Reviewing a minibinder against a Pseudovibrio DUF2147 protein

The site on this DUF2147 domain-containing protein from Pseudovibrio posed a mixed chemical problem. A valine-rich loop and the strands beside it offered greasy surface to bury, while another stretch carried charged and polar groups that would need partners if taken out of water.

The target sequence: MAAATAVCLLSPSLSASQIEGSWLTGDGAIVQIRPCSDGLCGKLVDFPPPAGEVKEKITDRYNEDKSKRNRKVLGINVLWNMAPVDDTTWAGMVYDPKRGLSAKATLELQKNGKLTLTGCKKVVVDICMSEDWVRSASR

The starting binder, 68 residues long: MNTKVEIENVKNAKKEYLEMAKVISDSREKFLKNGKDESDAAYFEKRLEFYKLSLELLGKRELKELKQ

Predicted structure:
Amino acid sequence: MAAATAVCLLSPSLSASQIEGSWLTGDGAIVQIRPCSDGLCGKLVDFPPPAGEVKEKITDRYNEDKSKRNRKVLGINVLWNMAPVDDTTWAGMVYDPKRGLSAKATLELQKNGKLTLTGCKKVVVDICMSEDWVRSASR
Amino acid sequence: MNTKVEIENVKNAKKEYLEMAKVISDSREKFLKNGKDESDAAYFEKRLEFYKLSLELLGKRELKELKQ
Repeated sequence: MAAATAVCLLSPSLSASQIEGSWLTGDGAIVQIRPCSDGLCGKLVDFPPPAGEVKEKITDRYNEDKSKRNRKVLGINVLWNMAPVDDTTWAGMVYDPKRGLSAKATLELQKNGKLTLTGCKKVVVDICMSEDWVRSASR
Repeated sequence: MNTKVEIENVKNAKKEYLEMAKVISDSREKFLKNGKDESDAAYFEKRLEFYKLSLELLGKRELKELKQ
């Protein structure tokens, strides 16, 4: 039956799409993970702005690349090239617009449903920080 | 166990991060004094913040190794 082919769309995350969807970060932002040209990407779709600032007007003002500093922070990819390394781990890159820094990233899906992001930046040696993300129902 | 080597590696890294922080701090001060592009000063401030955080984290790593 032709409707049976829609079952693949309803097969909930039995494949590499386990971490697709919206995630609440430790800073209160929402990152939406979805497929992109080179694996998984994460788009910054919401965040709490600094006091007195308007979320939609905040620019990528700390970016190392001066040509990117006038772009709005809402809607940028903060994760890219995330590729599976095992059944529960993805590795790629992360960007933190609050620091203006990119780092190597891993995402590990925990059994309790949390997603652990670890970012490591090597200038002299690796400096690593981790945080847990929780799935967001609103997107 | 190579705890002595790890302590030496951390000490060397702390020295390098401290030197980089000094260079960035001097650059930021020069930009501020000369009235240069404010976005560059803000960028240097965030780089300095990261180097200071790196020094803090390396200090904790060294203390952990010394307590073994």

All structures and binding outcomes here were predicted in silico, and none was measured. Each round made substitutions in the incumbent, the best binder up to that point.

For tryptophan in place of Asp37 and phenylalanine in place of Arg61, the first round, the predicted outcome was a large loss of affinity. The binder's Arg61, in its second helix, had hydrogen-bonded to the backbone of target Asp126, which a phenyl ring cannot do. Asp37, in a binder loop, had held no lasting contact. The variant could not be placed reliably, and neither substitution could be blamed alone.

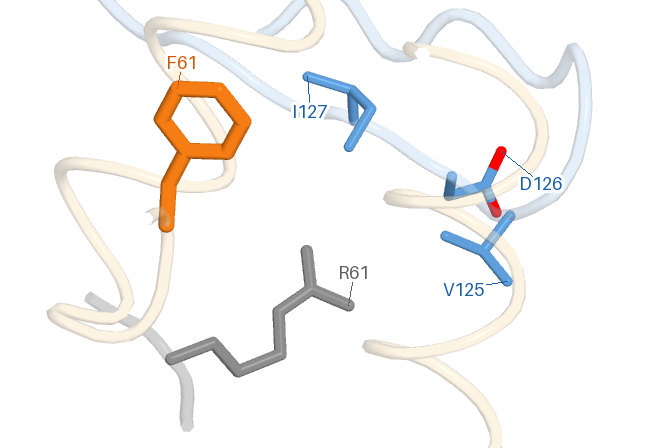
Phenylalanine in place of binder Arg61, overlaid on the earlier pose near target Val125, Asp126 and Ile127, with the old side chain gray, the new one orange and the target blue. In every panel, a dashed line is a polar contact in that particular model; a bond that most other predictions lack is treated as absent in the text.

In the second round, asparagine in place of Tyr43 weakened predicted affinity. This second-helix tyrosine had rested against target Asn63, Glu64 and Arg69. Asparagine touched target Tyr62 and hydrogen-bonded to target Arg69 and the backbone of target Arg61, while binder Tyr51 lost contact with target Val123. The new hydrogen bonds apparently did not repay the loss of a broad aromatic surface.

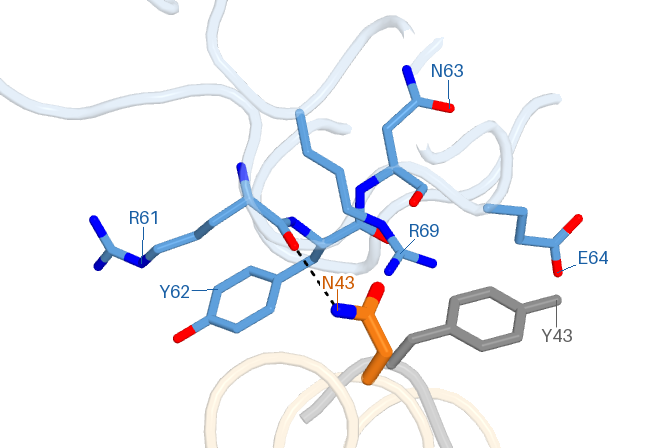
Asparagine in place of Tyr43, with target Arg61, Tyr62, Asn63, Glu64 and Arg69.

Phenylalanine in place of Tyr43 and asparagine in place of Arg47 in the binder greatly weakened modelled binding in round three. Arg47, a helical turn beyond the tyrosine, had only grazed target Glu64 and Leu101. The pair kept the ring but removed a hydroxyl and a positive charge, and no dependable pose emerged to show which mattered.

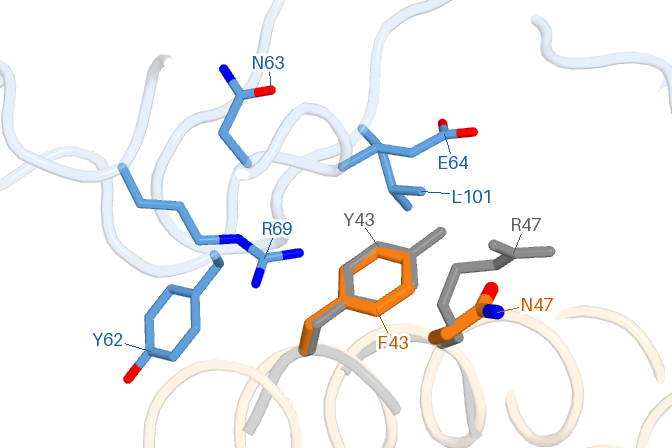
Phenylalanine in place of Tyr43 and asparagine in place of Arg47, near target Tyr62, Asn63, Glu64, Arg69 and Leu101.

Introducing lysine in place of Glu6 in round four improved predicted binding. Neither residue made steady contact with the target from this position in the binder's strand, although binder Arg47 now settled against target Leu101. The charge reversal may have acted indirectly, but the contacts offered no clear explanation. Lys6 was carried forward.

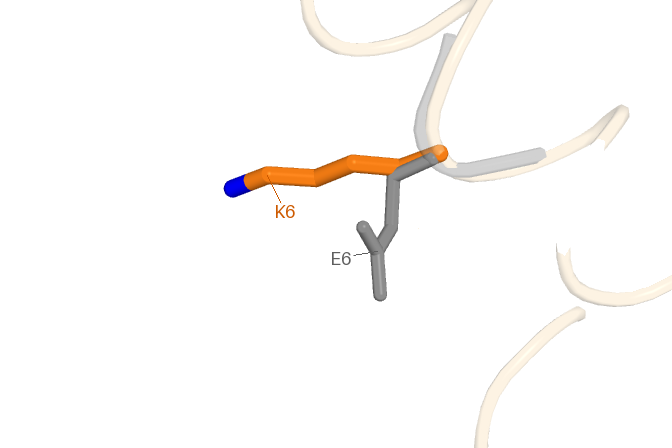
Lysine in place of Glu6, with no target residue near enough to draw.

For valine in place of Ala42 with isoleucine in place of Arg61, round five predicted a large loss of affinity. Valine touched target Tyr62 from the second helix, as alanine had. Isoleucine gave up the hydrogen bond to target Asp126, and binder Tyr43 came away from target Asn63 and Arg69. Both variants lacking the binder's Arg61 had fared badly, but each carried another substitution, leaving the arginine's role uncertain.

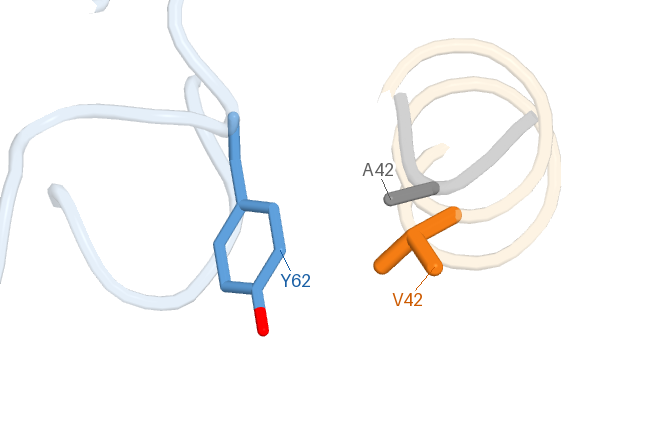
Valine in place of Ala42, beside target Tyr62.

Alanine in place of Asp40 together with aspartate in place of Arg47 sharply reduced predicted affinity in round six. From the second helix, Asp40 had formed salt bridges with target Lys66 and Arg69, and Arg47 had leaned on target Leu101. The variant had no trustworthy pose. Removing the bridges and putting an acid near target Glu64 were both plausible costs.

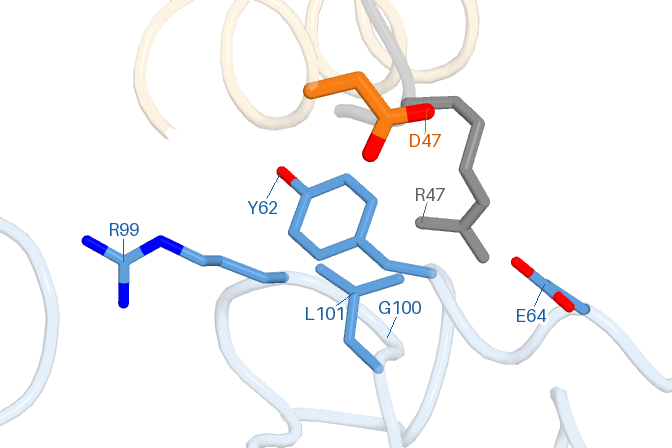
Aspartate in place of Arg47, among target Tyr62, Glu64, Arg99, Gly100 and Leu101.

In round seven, methionine in place of Arg47 in the binder weakened computed binding. Although hydrophobic, methionine did not keep the arginine's contact with target Leu101 or find another. Arginine's reach or charge may have suited this partly polar patch, a reading compatible with the earlier asparagine and aspartate variants.

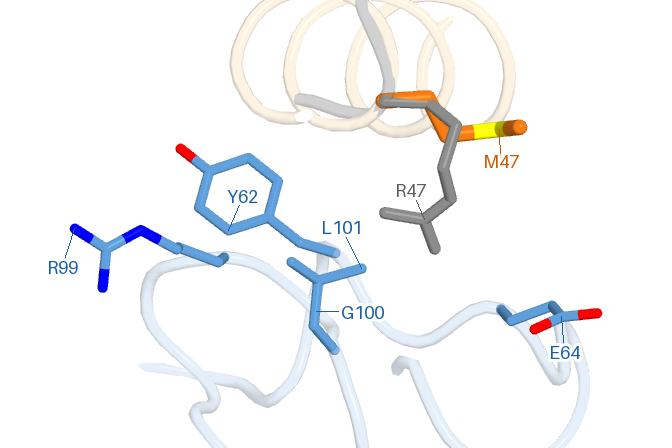
Methionine in place of Arg47, among target Tyr62, Glu64, Arg99, Gly100 and Leu101.

Introducing methionine in place of Tyr17 in round eight brought a steep decline in predicted binding. From the first helix, the tyrosine had lain against target Val123, Val124 and Ile127 and hydrogen-bonded to the backbone of target Val124 and Val125. The variant could not be positioned with confidence. Tyrosine probably suited this loop because its ring covered greasy side chains while its hydroxyl satisfied the backbone, a combination methionine lacks.

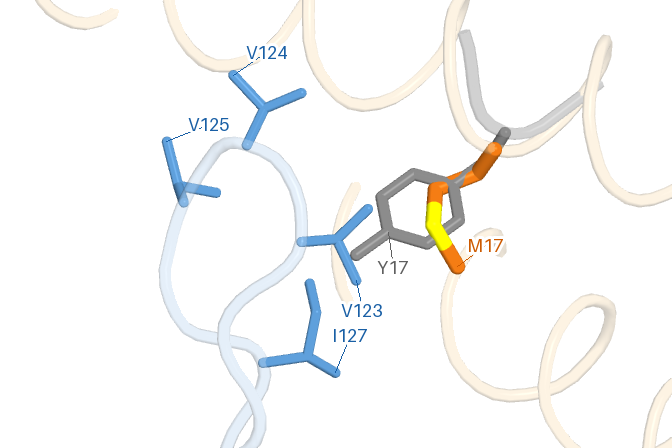
Methionine in place of Tyr17, with target Val123, Val124, Val125 and Ile127.

For alanine in place of Ser27, in round nine, the prediction was essentially no change in affinity. Neither residue engaged the target from this first-helix position. Binder Arg47 lost its contact with target Leu101 at no evident cost, suggesting that this contact alone did not explain the arginine's value. The incumbent stayed.

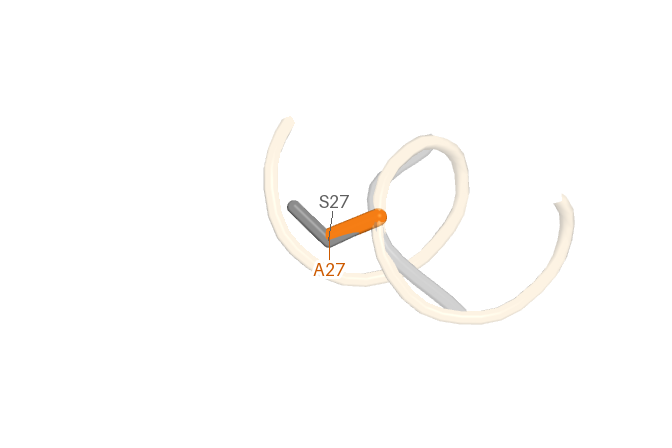
Alanine in place of Ser27, with no target residue close enough to show.

Lysine in place of Glu8 greatly improved predicted affinity in round ten. The glutamate, in the binder's strand, had lacked a stable partner. In a shifted pose, lysine lay against target Cys128 and made a backbone-to-backbone hydrogen bond with target Asp126. Binder Lys4 paired likewise with target Ser130, binder Thr3 hydrogen-bonded to target Glu131, and binder Val5 met target Met129. In exchange, binder Ala13 left target Val125, and binder Tyr17 lost its packing with target Val123 and its hydrogen bond to target Val124.

The pattern suggested two strands joining side by side, as in a β-sheet. Since glutamate has the same backbone groups, lysine presumably favored the pairing through its side chain, perhaps by packing or by removing repulsion from target Asp126. Lys8 joined Lys6 in the incumbent.

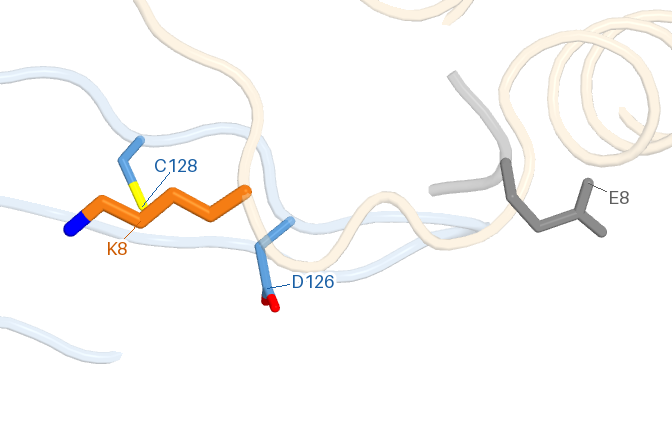
Lysine in place of Glu8 near target Asp126 and Cys128, with the old binder overlaid on the new pose.

Threonine in place of Val5 and isoleucine in place of Val23 in the binder weakened modelled binding in round eleven. Threonine lost the contact with target Met129, and the first-helix isoleucine only brushed target Val123, against which valine had packed. The pose moved, breaking the hydrogen bonds from binder Thr3, Lys4 and Lys6 to target Glu131, Ser130 and Cys128, respectively.

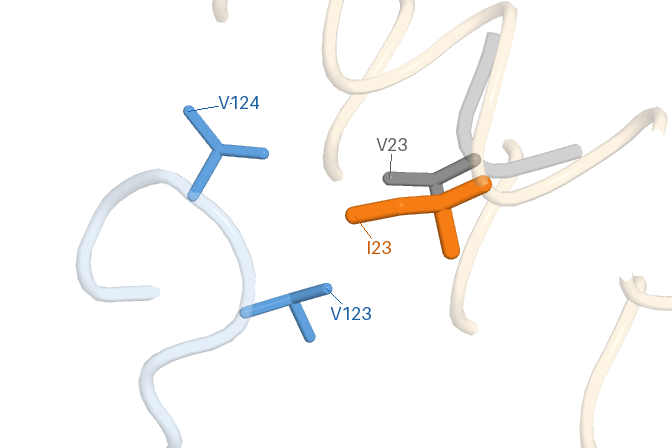
Isoleucine in place of Val23, beside target Val123 and Val124.

Introducing threonine in place of Val5 alone, in round twelve, gave a decline in predicted binding. The pose again shifted and the same strand contacts vanished, while binder Ala13 and Tyr17 recovered those given up in round ten. Threonine resembles valine in shape but trades a methyl for a hydroxyl, so the pairing seemed to depend on a nonpolar side chain against target Met129.

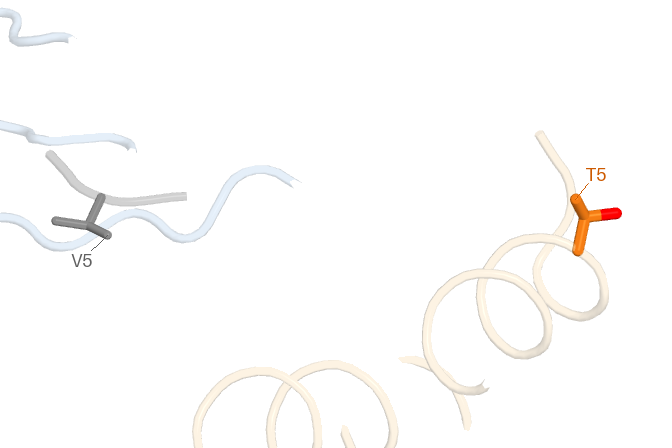
Threonine in place of Val5, with the old binder overlaid on the new pose and no target residue near enough to draw.

For methionine in place of Leu48 and isoleucine in place of Ser54, round thirteen predicted a gain of affinity. Both lay in the second helix, where position 48 had no steady contact before or after. Serine had touched target Ile127, and isoleucine reached target Val123 as well. Binder Val5 and Ile7 also gained contact with target Ile127, and binder Asp40 packed against target Lys66, while binder Arg47 left target Leu101. Fuller burial of the hydrophobic patch was a likely explanation, though neither substitution was tested alone. Both were kept.

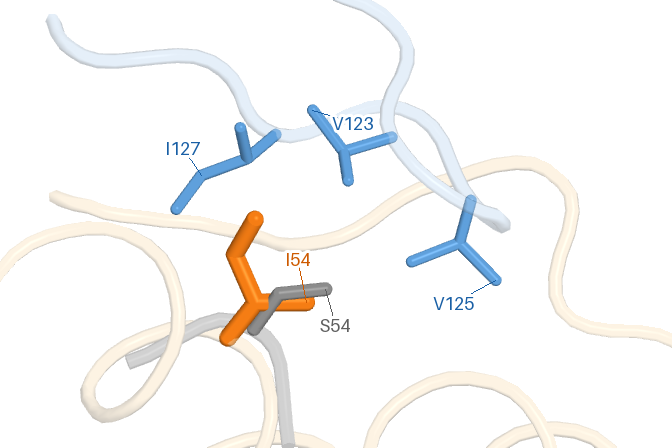
Isoleucine in place of Ser54, with target Val123, Val125 and Ile127.

In round fourteen, glutamate in place of Lys6 with aspartate in place of Glu16 left predicted affinity about where it was. Binder position 6 kept its backbone hydrogen bond with target Cys128, and the shorter first-helix acid still touched target Val124 and Val125. Binder Arg47 regained target Leu101, but the incumbent stood.

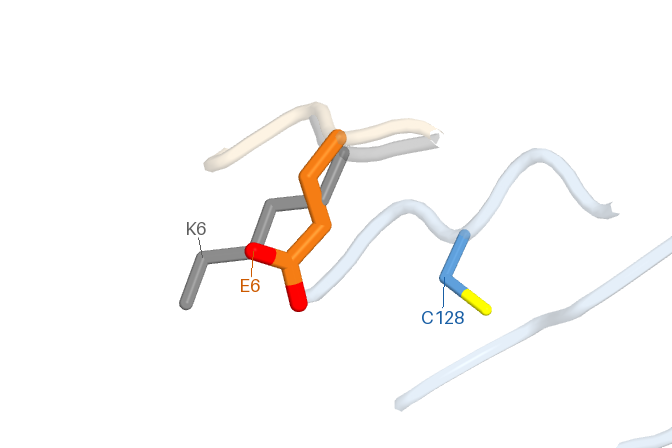
Glutamate in place of Lys6, opposite target Cys128.

Isoleucine in place of Lys4 in the binder left modelled binding much the same in round fifteen, and was not kept. The hydrogen bond to target Ser130 ran between backbones and survived, which probably explained the tolerance for so different a side chain.

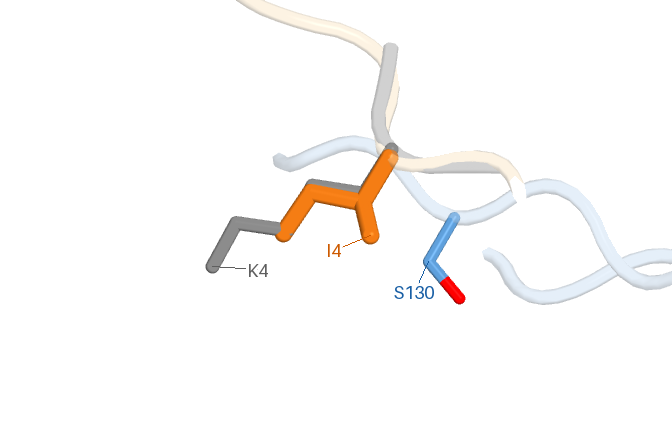
Isoleucine in place of Lys4, opposite target Ser130.

Introducing glutamate in place of Lys6 alone, in round sixteen, produced no real shift in predicted binding, and the incumbent remained. The backbone bond to target Cys128 persisted. Whatever lysine had contributed in round four seemed dispensable once the strands had paired.

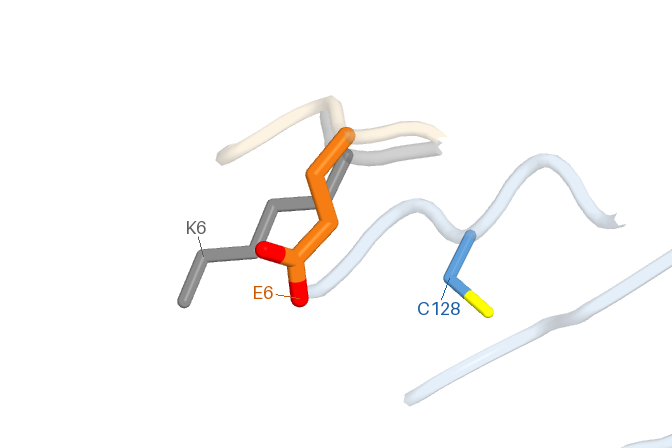
Glutamate in place of Lys6, next to target Cys128.

The best design overall came from round thirteen, with lysine in place of both Glu6 and Glu8, methionine in place of Leu48 and isoleucine in place of Ser54. Its interface was modelled with confidence, and its predicted binding was far better than at the start.

Its sequence: MNTKVKIKNVKNAKKEYLEMAKVISDSREKFLKNGKDESDAAYFEKRMEFYKLILELLGKRELKELKQ

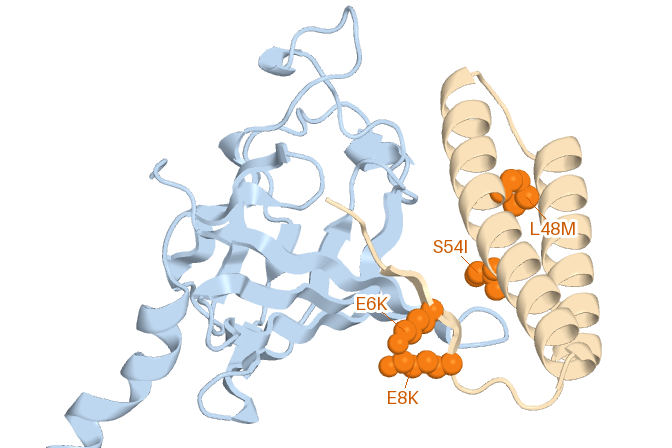
The final complex, with the target pale blue, the binder pale orange and the side chains that differ from the start as orange spheres.

The predictions favored a binder strand paired through positions 4, 6 and 8 with target Ser130, Cys128 and Asp126. Lysine at 8 and nonpolar valine at 5 supported that arrangement, while 4 and 6 tolerated the alternatives tried. They also favored hydrophobic cover for target Val123, Val124, Val125 and Ile127, supplied by binder residues including Ile7, Met20, Phe50 and Ile54. At the polar patch, the preferred design kept an acid at binder position 40 facing target Lys66 and Arg69, and tyrosine at 43 against target Asn63, Glu64 and Arg69.

Single substitutions in the binder argued against a polar residue at 5, asparagine at 43, and methionine at 17 or 47, though the last three were tested only before the strands paired. Replacing the binder's Asp40 or Arg61 also looked risky for predicted binding, on the weaker evidence of paired substitutions.